# Mutations in a minibinder designed against the molybdenum-pterin-binding protein MopA

The starting design was a 74-residue minibinder modelled against MopA from Coriobacteriia, whose sequence here may represent a single domain.

Target sequence: MNGVVSIDLGDATIKADITMEAIESLGLEEGMESYAIIKATNVMFAAGSERIANISARNQLVGTIESVKEGAVNGHVRLALADGSHIMGSITNEAIENLGLKAGEPAVAIIKATDVIVGVE

Starting design: MIEYRGFLSENRRTLFVVITDLDTGEVEEYLFLLPRTNSGKPFSDEQIKRIAKRGLRRITSLFDDNDELNIEVQ

Predicted complex (target, then binder):
């Protein structure tokens, strides 16, 4: 059995879908200080400034691409959010090229709630 | 040998960690989203390092407690 935890990032909220055992073990309650961990390869991107309709991913974070750095197979996309936070993702160089992801352009970071790991200090 | 590099945002709400196995060239990359504490203050440097080490130990086989995590503000 899983539960959904919302983590407040200020201007945005990120949702995590974790087991009830994890919720109980961590003692998660509303107002608790918590953080999220996401593997960079689990971050997807869509070009443009609008959230994508009719997909099951629960987290869509709109921002402006600050930089794109090409790697051997995967490149890195650094997306700036309105509050100055950055979302970093690692997708193939081919995807970056095909989507036209470039510094200065809008993009949406898409993250499945099941790919979000929750921790508490 | 494992190299850890951390890149902390100026608002201290995001930490990007790059883990490199220098022997194999394997790379793993993790984004930590660090909301403000209940007092409204961001996590301290000590808290951030503790969060990173605890999290990485749980989620990757590349973790080694003996290696240092170097954090740069961007």
């Amino acid at each position: 059995m899983n539960g959904v935890v919302s983590i407040d990032l200020g201007d945005a909220t990120i949702k995590a879908d974790i087991t009830m055992e994890a919720i109980e073990s961590l003692g998660l309650e509303e107002g608790m200080e918590s953080y999220a961990i996401i593997k960079a390869t689990n971050v997807m991107f869509a070009a443009g400034s609008e959230r994508i309709a009719n997909i099951s991913a629960r987290n869509q974070l709109v921002g402006t691409i600050e930089s794109v750095k090409e790697g051997a197979v995967n490149g890195h996309v650094r997306l700036a959010l309105a509050d100055g936070s950055h979302i970093m993702g690692s997708i193939t160089n081919e995807a970056i090229e095909n989507l036209g992801l470039k510094a200065g352009e809008p993009a949406v970071a898409i993250i499945k709630a099941t790919d979000v790991i929750v921790g508490v200090e | 040998m494992i190299e850890y590099r951390g890149f902390l945002s100026e608002n201290r709400r995001t930490l990007f960690v790059v883990i490199t196995d220098l022997d194999t060239g394997e790379v793993e990359e993790y984004l930590f989203l660090l909301p403000r504490t209940n007092s409204g203050k961001p996590f301290s440097d000590e808290q951030i390092k503790r969060i990173a080490k605890r999290g990485l130990r749980r989620i990757t086989s590349l973790f080694d407690d003996n290696d240092e995590l170097n954090i740069e503000v961007q």

The binder's third strand lay alongside a target strand, with Glu29, Leu31 and Leu33 forming backbone hydrogen bonds to target Ala40, Ile38 and Ala36, respectively. On one side, the binder's second strand met target Ser85, His86 and Met88. On the other, its helix covered target Tyr35 and Ile37 and formed salt bridges with target Glu121.

All structures and effects of sequence changes were inferred by computation, not measured. Each candidate was built from, and compared with, the incumbent, the best design up to that point. All mutations were in the binder.

## 1. Gln47 to Asn and Ile51 to Val

With these helix mutations, predicted affinity was maintained. Asn47 only grazed target Glu121, as glutamine had, and Val51 still rested against target Tyr35. The smaller branched side chain apparently covered the ring adequately. The starting design remained the incumbent.

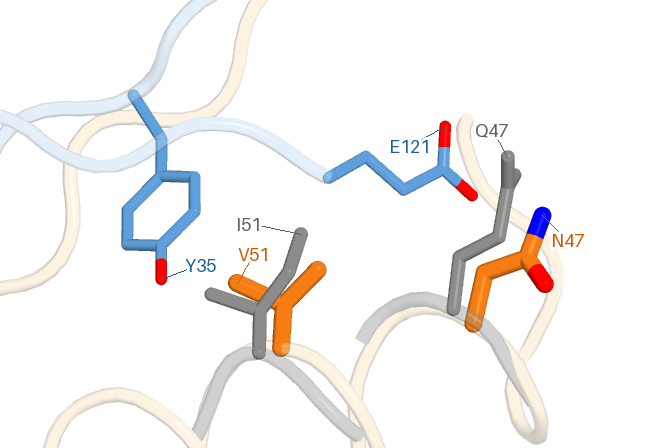
Ile51 to Val and Gln47 to Asn near target Tyr35 and Glu121, with old side chains in gray, new ones in orange and target residues in blue. The close-ups each come from a single predicted structure, whose polar contacts are dashed; a bond that most other predictions lack is treated as absent in the text.

## 2. Asn11 to Gln, Tyr30 to Trp, Phe43 to Thr and Ile59 to Gln

This set left modelled binding essentially unmoved and was not retained. The larger Trp30 added target Ile38 to its contacts with target Ile37 and Lys39, and Gln11 settled against target Gly84. Thr43, however, no longer reached target Glu121, and Gln59 kept target Ile117 but lost Ile37. Gains and losses may have cancelled.

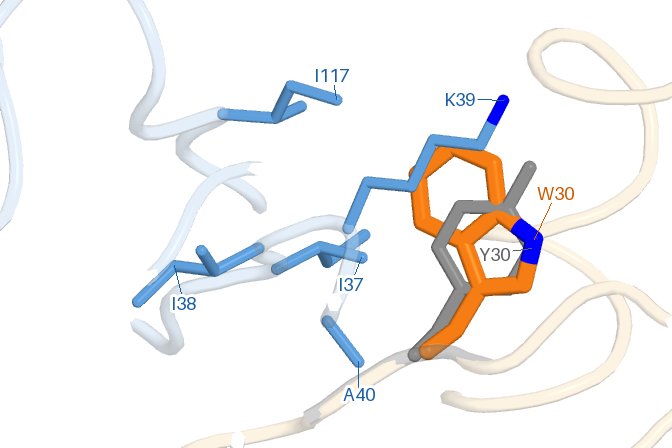
Tyr30 to Trp beside target Ile37, Ile38 and Lys39.

## 3. Arg13 to Met and Leu31 to Arg

Predicted binding under this pair was severely impaired, and it was discarded. Arg13 had formed a salt bridge with target Asp83, while Leu31 had lain against target Ile87. The mutant could not be placed reliably, so its contacts were unknown. Forcing a charge into the nonpolar surroundings of position 31 was a plausible cause, although neither mutation was tested alone.

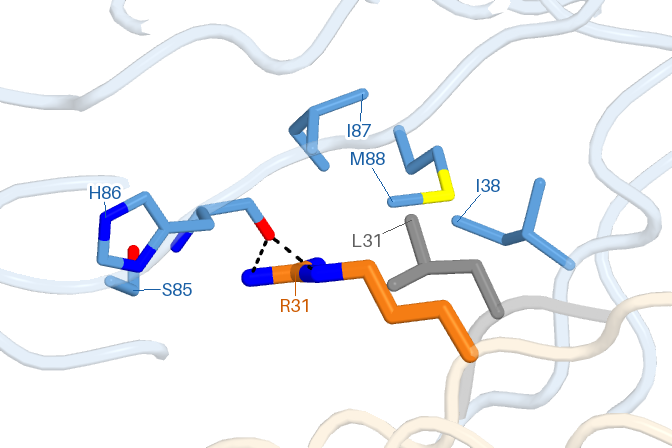
Leu31 to Arg near target Ile38, Ile87 and Met88.

## 4. Asn11 to Asp, Thr14 to Ala, Glu29 to Phe and Ile59 to Thr

These mutations appeared neutral in the prediction. Phe29 gave up the glutamate's hydrogen bonds to target His76 and Ser90, but still leaned on His76 and paired with the target Ala40 backbone. Ala14 and Thr59 made less contact than their predecessors, and Asp11 stayed peripheral. The polar contacts of the Glu29 side chain thus seemed dispensable in this setting. The incumbent was unchanged.

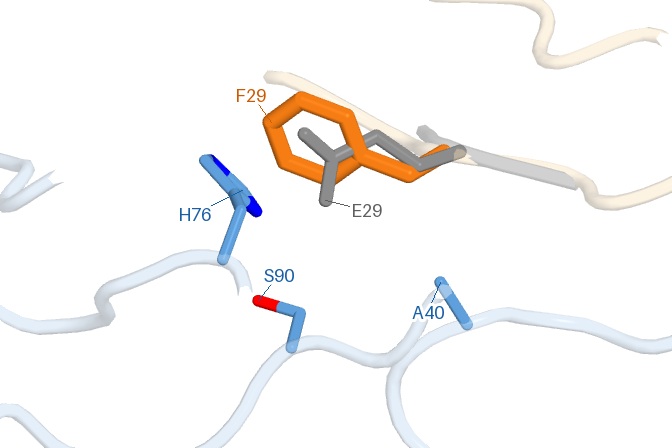
Glu29 to Phe beside target Ala40, His76 and Ser90.

## 5. Phe16 to Met, Glu29 to Ser, Leu31 to Val and Ile51 to Val

This candidate and the incumbent were predicted to bind about equally, so the incumbent stayed. Ser29 lost the contacts with target His76 and Ser90, and Val31 shifted from target Ile87 to Met88, yet both kept their backbone hydrogen bonds. Met16 retained target Met88, and Val51 retained target Tyr35. Intact strand pairing and continued nonpolar cover probably accommodated the smaller side chains.

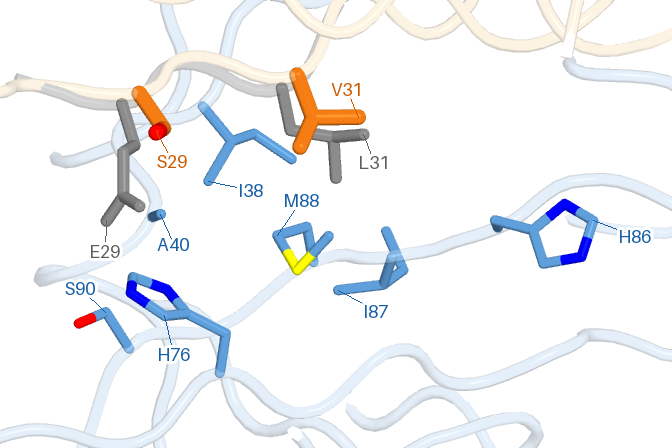
Leu31 to Val and Glu29 to Ser near target Ile38, Ala40, His76, Ile87 and Met88.

## 6. Ser9 to Pro and Tyr30 to Leu

With these mutations, the binder was expected to grip the target about as well as before, and neither was kept. Pro9 lost only a marginal contact with target His86. Leu30 stayed against target Lys39 but left Ile37. Together with candidate 2, this suggested that position 30 accepted hydrophobic side chains of quite different sizes.

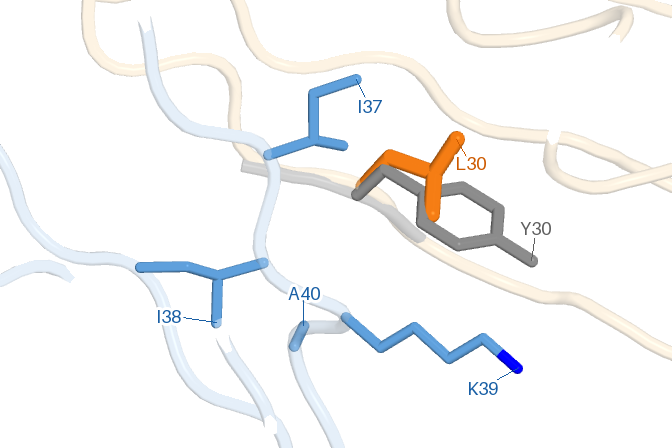
Tyr30 to Leu beside target Ile37 and Lys39.

## 7. Asn11 to Gln, Phe16 to Leu, Leu34 to Tyr and Arg50 to Met

Computed affinity was maintained, and the incumbent stood. Met50 gave up the salt bridge to target Glu121, Tyr34 made weaker contact with target Tyr35, and Leu16 kept target Met88 but not Ala40. Meanwhile, Gln11 met target Gly84, and binder Glu28 gained a salt bridge with target Lys39. The Arg50 bridge was either minor or compensated.

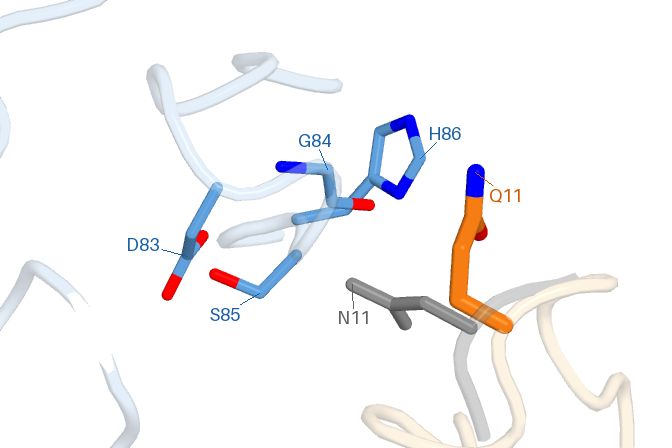
Asn11 to Gln near target Asp83, Gly84 and Ser85.

## 8. Phe43 to Lys and Arg54 to Gln

This pair pushed modelled binding upward and gave a new incumbent. Phe43 had merely rested against target Glu121, whereas Lys43 formed salt bridges with target Glu33 and Glu121. Gln54 exchanged the arginine's bridge to Glu121 for hydrogen bonds with target Tyr35 and the Val120 backbone, and also lay against the tyrosine ring. Lysine plausibly suited this acidic patch, taking over charge pairing while glutamine satisfied neighboring polar groups. Their separate contributions were unresolved.

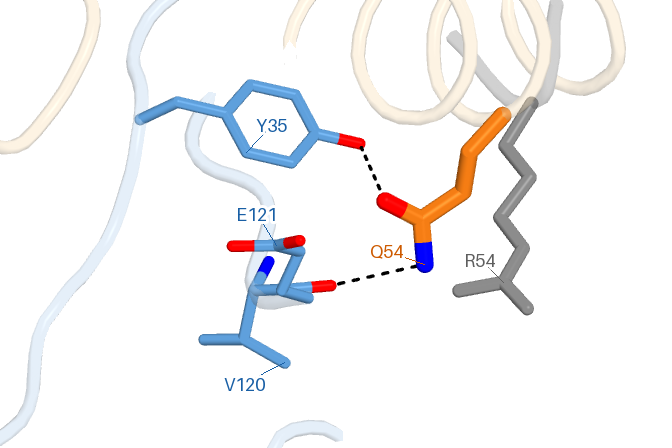
Arg54 to Gln among target Tyr35, Val120 and Glu121.

## 9. Asn11 to Phe, Phe32 to Tyr, Gln47 to Ile and Gly55 to Glu

Predicted binding was severely impaired, and the candidate was dropped. In the incumbent, Asn11 had hydrogen-bonded to target Ser85 and the Asp83 backbone; Phe11 made no lasting contact. Tyr32 retained target Tyr35 and Ile37, and Ile47 was peripheral. Glu55 inserted a charged side chain against those same two residues, where glycine had none. Despite its hydrogen bond to target Tyr35, crowding or partial burial of the carboxylate may have been costly.

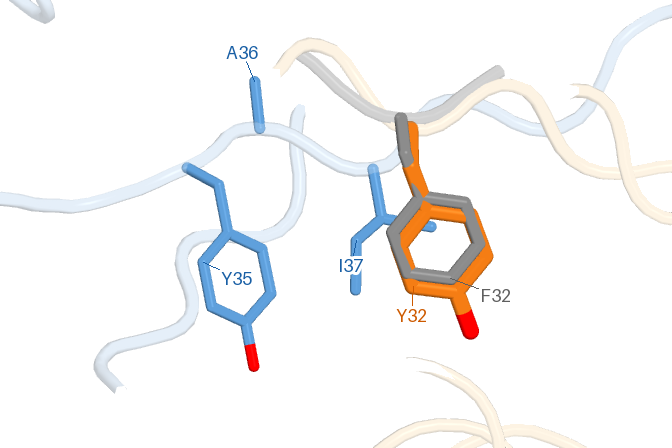
Phe32 to Tyr beside target Tyr35, Ala36 and Ile37.

## 10. Arg13 to Tyr, Leu31 to Met, Ile51 to Lys and Ile59 to Trp

These mutations appeared to compromise computed binding heavily and were rejected. Tyr13 lost the arginine's contacts with target Asp8 and Leu9, and Trp59 lost target Ile37. Met31 extended to target Met88, while Lys51 gained hydrogen bonds but placed a charge near target Tyr35. Added contacts did not rescue the candidate, and no single cause could be identified.

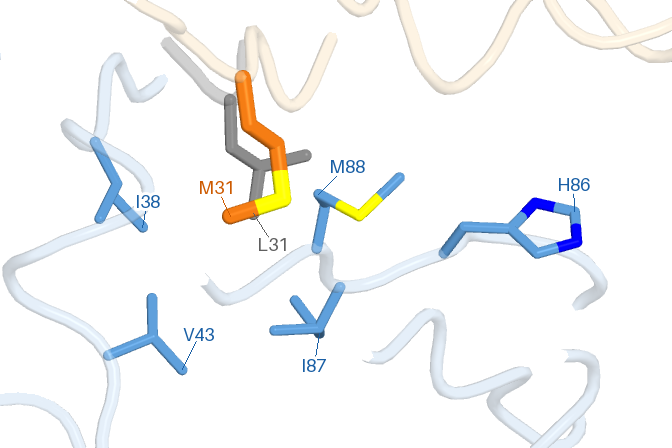
Leu31 to Met near target Ile38, Ile87 and Met88.

## 11. Phe16 to Asp, Asn38 to Gln, Arg50 to Phe and Gly55 to Ala

Relative to the incumbent, this variant was predicted to bind more weakly and was set aside. Asp16 lost target Ala40 and put a carboxylate against target Met88, a likely mismatch given that methionine and leucine had been tolerated there. Ala55 pressed a methyl group onto target Tyr35, which may also have contributed. Gln38 kept its backbone bond to target Glu33, and Phe50 lost only a faint contact.

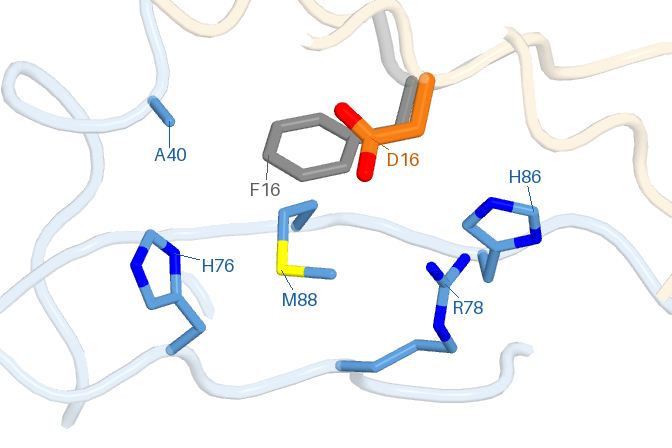
Phe16 to Asp near target Ala40, His76 and Met88.

## 12. Glu29 to Asn and Ile51 to Phe

With this pair, the modelled grip on the target was worse, and the incumbent remained. Asn29 kept its backbone pairing but lost target His76, a loss that Ser29 had tolerated in candidate 5. Phe51 still contacted target Tyr35 and Glu121, but binder Ile59 lost target Ile117. The bulky ring may have disturbed the seating of the helix, although it was not tested alone.

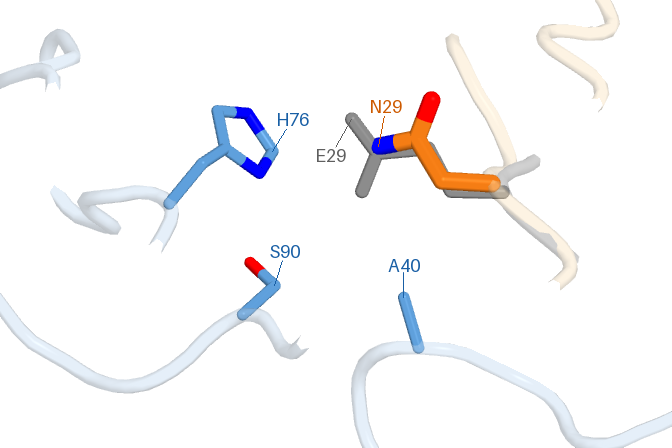
Glu29 to Asn beside target Ala40, His76 and Ser90.

## 13. Ser9 to Asn, Arg13 to Gln, Thr14 to Ser and Arg58 to Glu

Predicted affinity improved, and this candidate became the incumbent. Asn9 turned a simple contact with target His86 into a hydrogen bond, and Ser14 kept its bond to that residue's backbone with less bulk. Gln13 left target Asp8 and Leu9, only brushing target Asp83 to Ser85, while Glu58 lay off the interface. Binder Leu33 also gained contact with target Ile87. Compact polar residues may have fitted this edge better, but the gain could be credited only to the set.

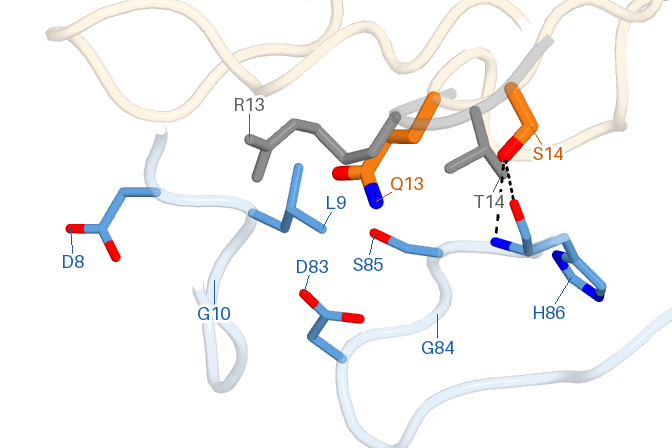
Arg13 to Gln and Thr14 to Ser near target Asp8, Leu9, Asp83, Ser85 and His86.

## 14. Glu29 to Arg and Leu33 to Met

These mutations moved computed binding downward and were not kept. Arg29 reproduced the glutamate's contacts with target Ala40 and His76. Met33 retained the leucine's contacts with target Leu9, Ala36 and Ile87 and added Ile14 and Ile38. Binder Phe16 lost target Ala40, but the contacts offered no clear explanation. Methionine's flexibility or the reversed charge at position 29 could have been responsible.

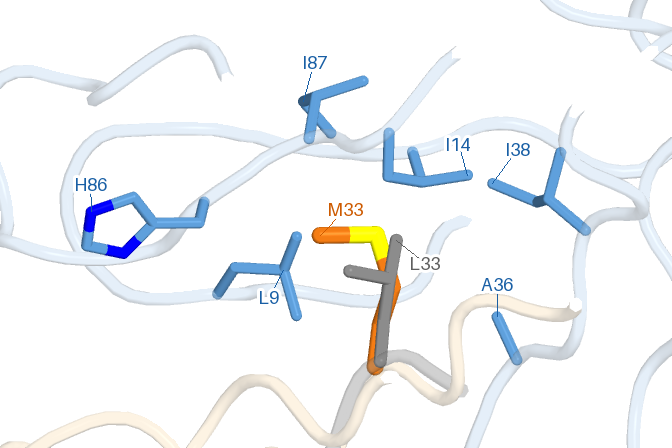
Leu33 to Met among target Leu9, Ile14, Ala36, Ile38 and Ile87.

## 15. Glu29 to Arg, Leu33 to Met, Asn38 to Tyr and Lys43 to Tyr

Modelled binding under these mutations was impaired, leaving the incumbent in place. Arg29 and Met33 behaved much as in candidate 14, and Tyr38 preserved the contacts with target Gly31 and Glu33. Tyr43 replaced the salt bridge to target Glu121 with an uncharged contact and hydrogen-bonded to target Glu33. Because the first two mutations had already lowered the prediction, the tyrosines could not be blamed independently.

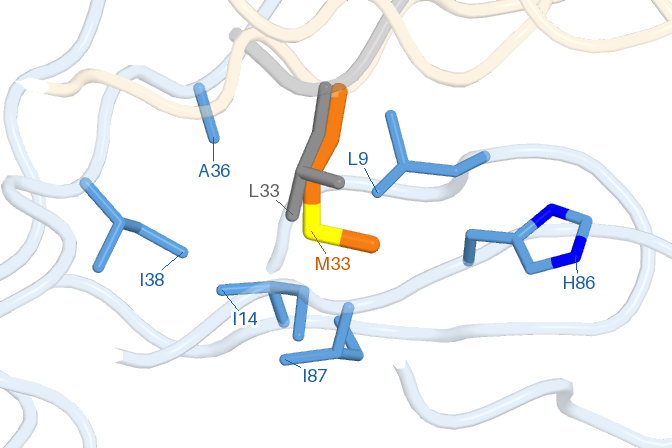
Leu33 to Met near target Leu9, Ile14, Ile38 and Ile87.

## 16. Glu28 to Tyr, Pro35 to Tyr, Thr37 to Lys and Ile51 to Thr

This set appeared to weaken predicted binding and was rejected. The new tyrosine at position 35 left target Tyr35 for target Asp8, Glu33 and Ser34. Lys37 lost the threonine's contact with target Glu33 despite its complementary charge, and Tyr28 made no lasting contact. Thr51 kept target Tyr35 but lost Glu121. Removing the proline may have loosened the loop, while threonine offered the target ring a more polar partner.

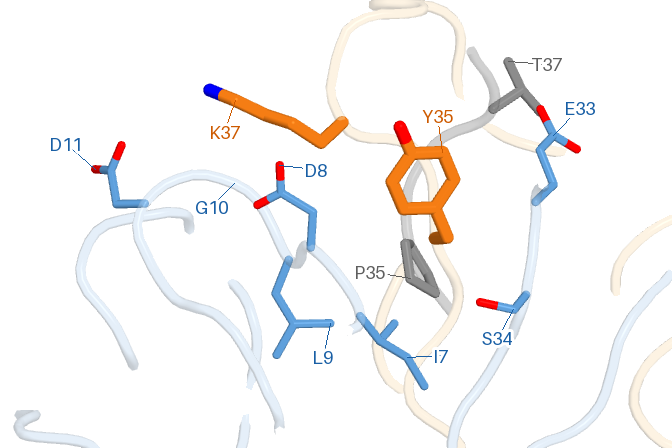
Pro35 to Tyr and Thr37 to Lys near target Asp8, Glu33 and Ser34.

## 17. Ser14 to Tyr, Phe32 to Ile, Ile51 to Leu and Gly55 to Ala

This variant was expected to bind more weakly than the incumbent and was not carried forward. Tyr14 reached target Arg78 but lost the bond to the target His86 backbone. Ile32 scarcely met target Ile37, which phenylalanine had covered, whereas Leu51 kept the isoleucine's partners. Ala55 pressed against target Tyr35 and Ile37. As in candidates 9 and 11, a side chain at position 55 may have hindered close approach of the helix.

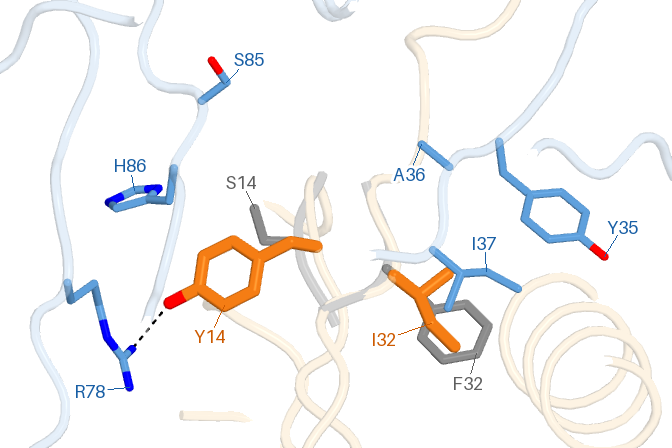
Ser14 to Tyr and Phe32 to Ile near target Tyr35, Ile37, Arg78 and His86.

## 18. Asn9 to Ser and Leu33 to Asn

With these mutations, the binder was predicted to hold the target less well, and both were discarded. Ser9 lost the hydrogen bond to target His86. Asn33 kept its backbone pairing and its contact with target Leu9, but its side chain no longer nestled against target Ala36 and Ile87. A polar amide probably suited this hydrophobic pocket poorly, although the reversion at position 9 could have contributed.

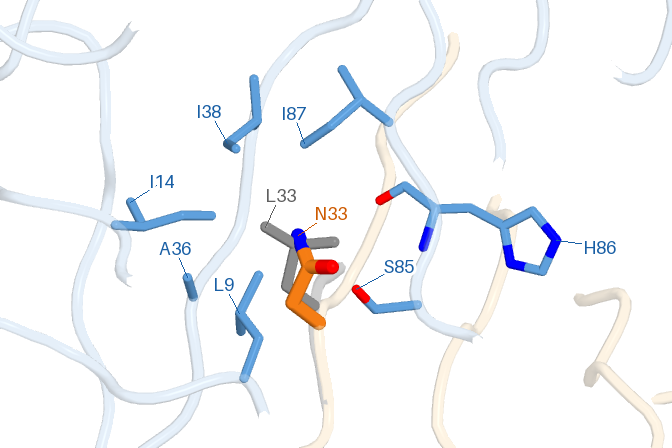
Leu33 to Asn among target Leu9, Ala36 and Ile87.

## Final design and target preferences

The best design was candidate 13, which had a confidently modelled interface and was predicted to bind better than the start. It carried Phe43 to Lys and Arg54 to Gln from candidate 8, together with Ser9 to Asn, Arg13 to Gln, Thr14 to Ser and Arg58 to Glu.

Final sequence: MIEYRGFLNENRQSLFVVITDLDTGEVEEYLFLLPRTNSGKPKSDEQIKRIAKQGLREITSLFDDNDELNIEVQ

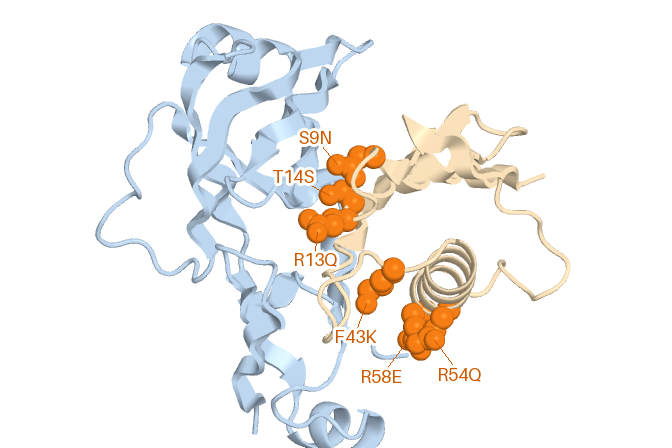
The final complex, with the target in pale blue, the binder in pale orange and side chains differing from the start as orange spheres.

Because mutations always came in groups, individual preferences remained inferences. The predictions favored a core of backbone pairing from binder positions 29, 31 and 33 to target Ala40, Ile38 and Ala36. Around it they favored nonpolar side chains: leucine or valine at 31, leucine at 33, phenylalanine at 32 over target Ile37, a hydrophobe at 16 against target Met88, and isoleucine or valine at 51 against target Tyr35. Binder position 30 tolerated several hydrophobes.

At the edges, the predictions favored matched polar groups: binder Lys43 near target Glu121, Gln54 beside target Tyr35 and Val120, and compact hydrogen-bonding residues at 9, 11 and 14 along target Gly84 to His86. They disfavored candidates with a charge at binder position 16, 31 or 51, an aromatic ring at 11, 13, 14 or 51, or any tested replacement of Leu33 or Gly55.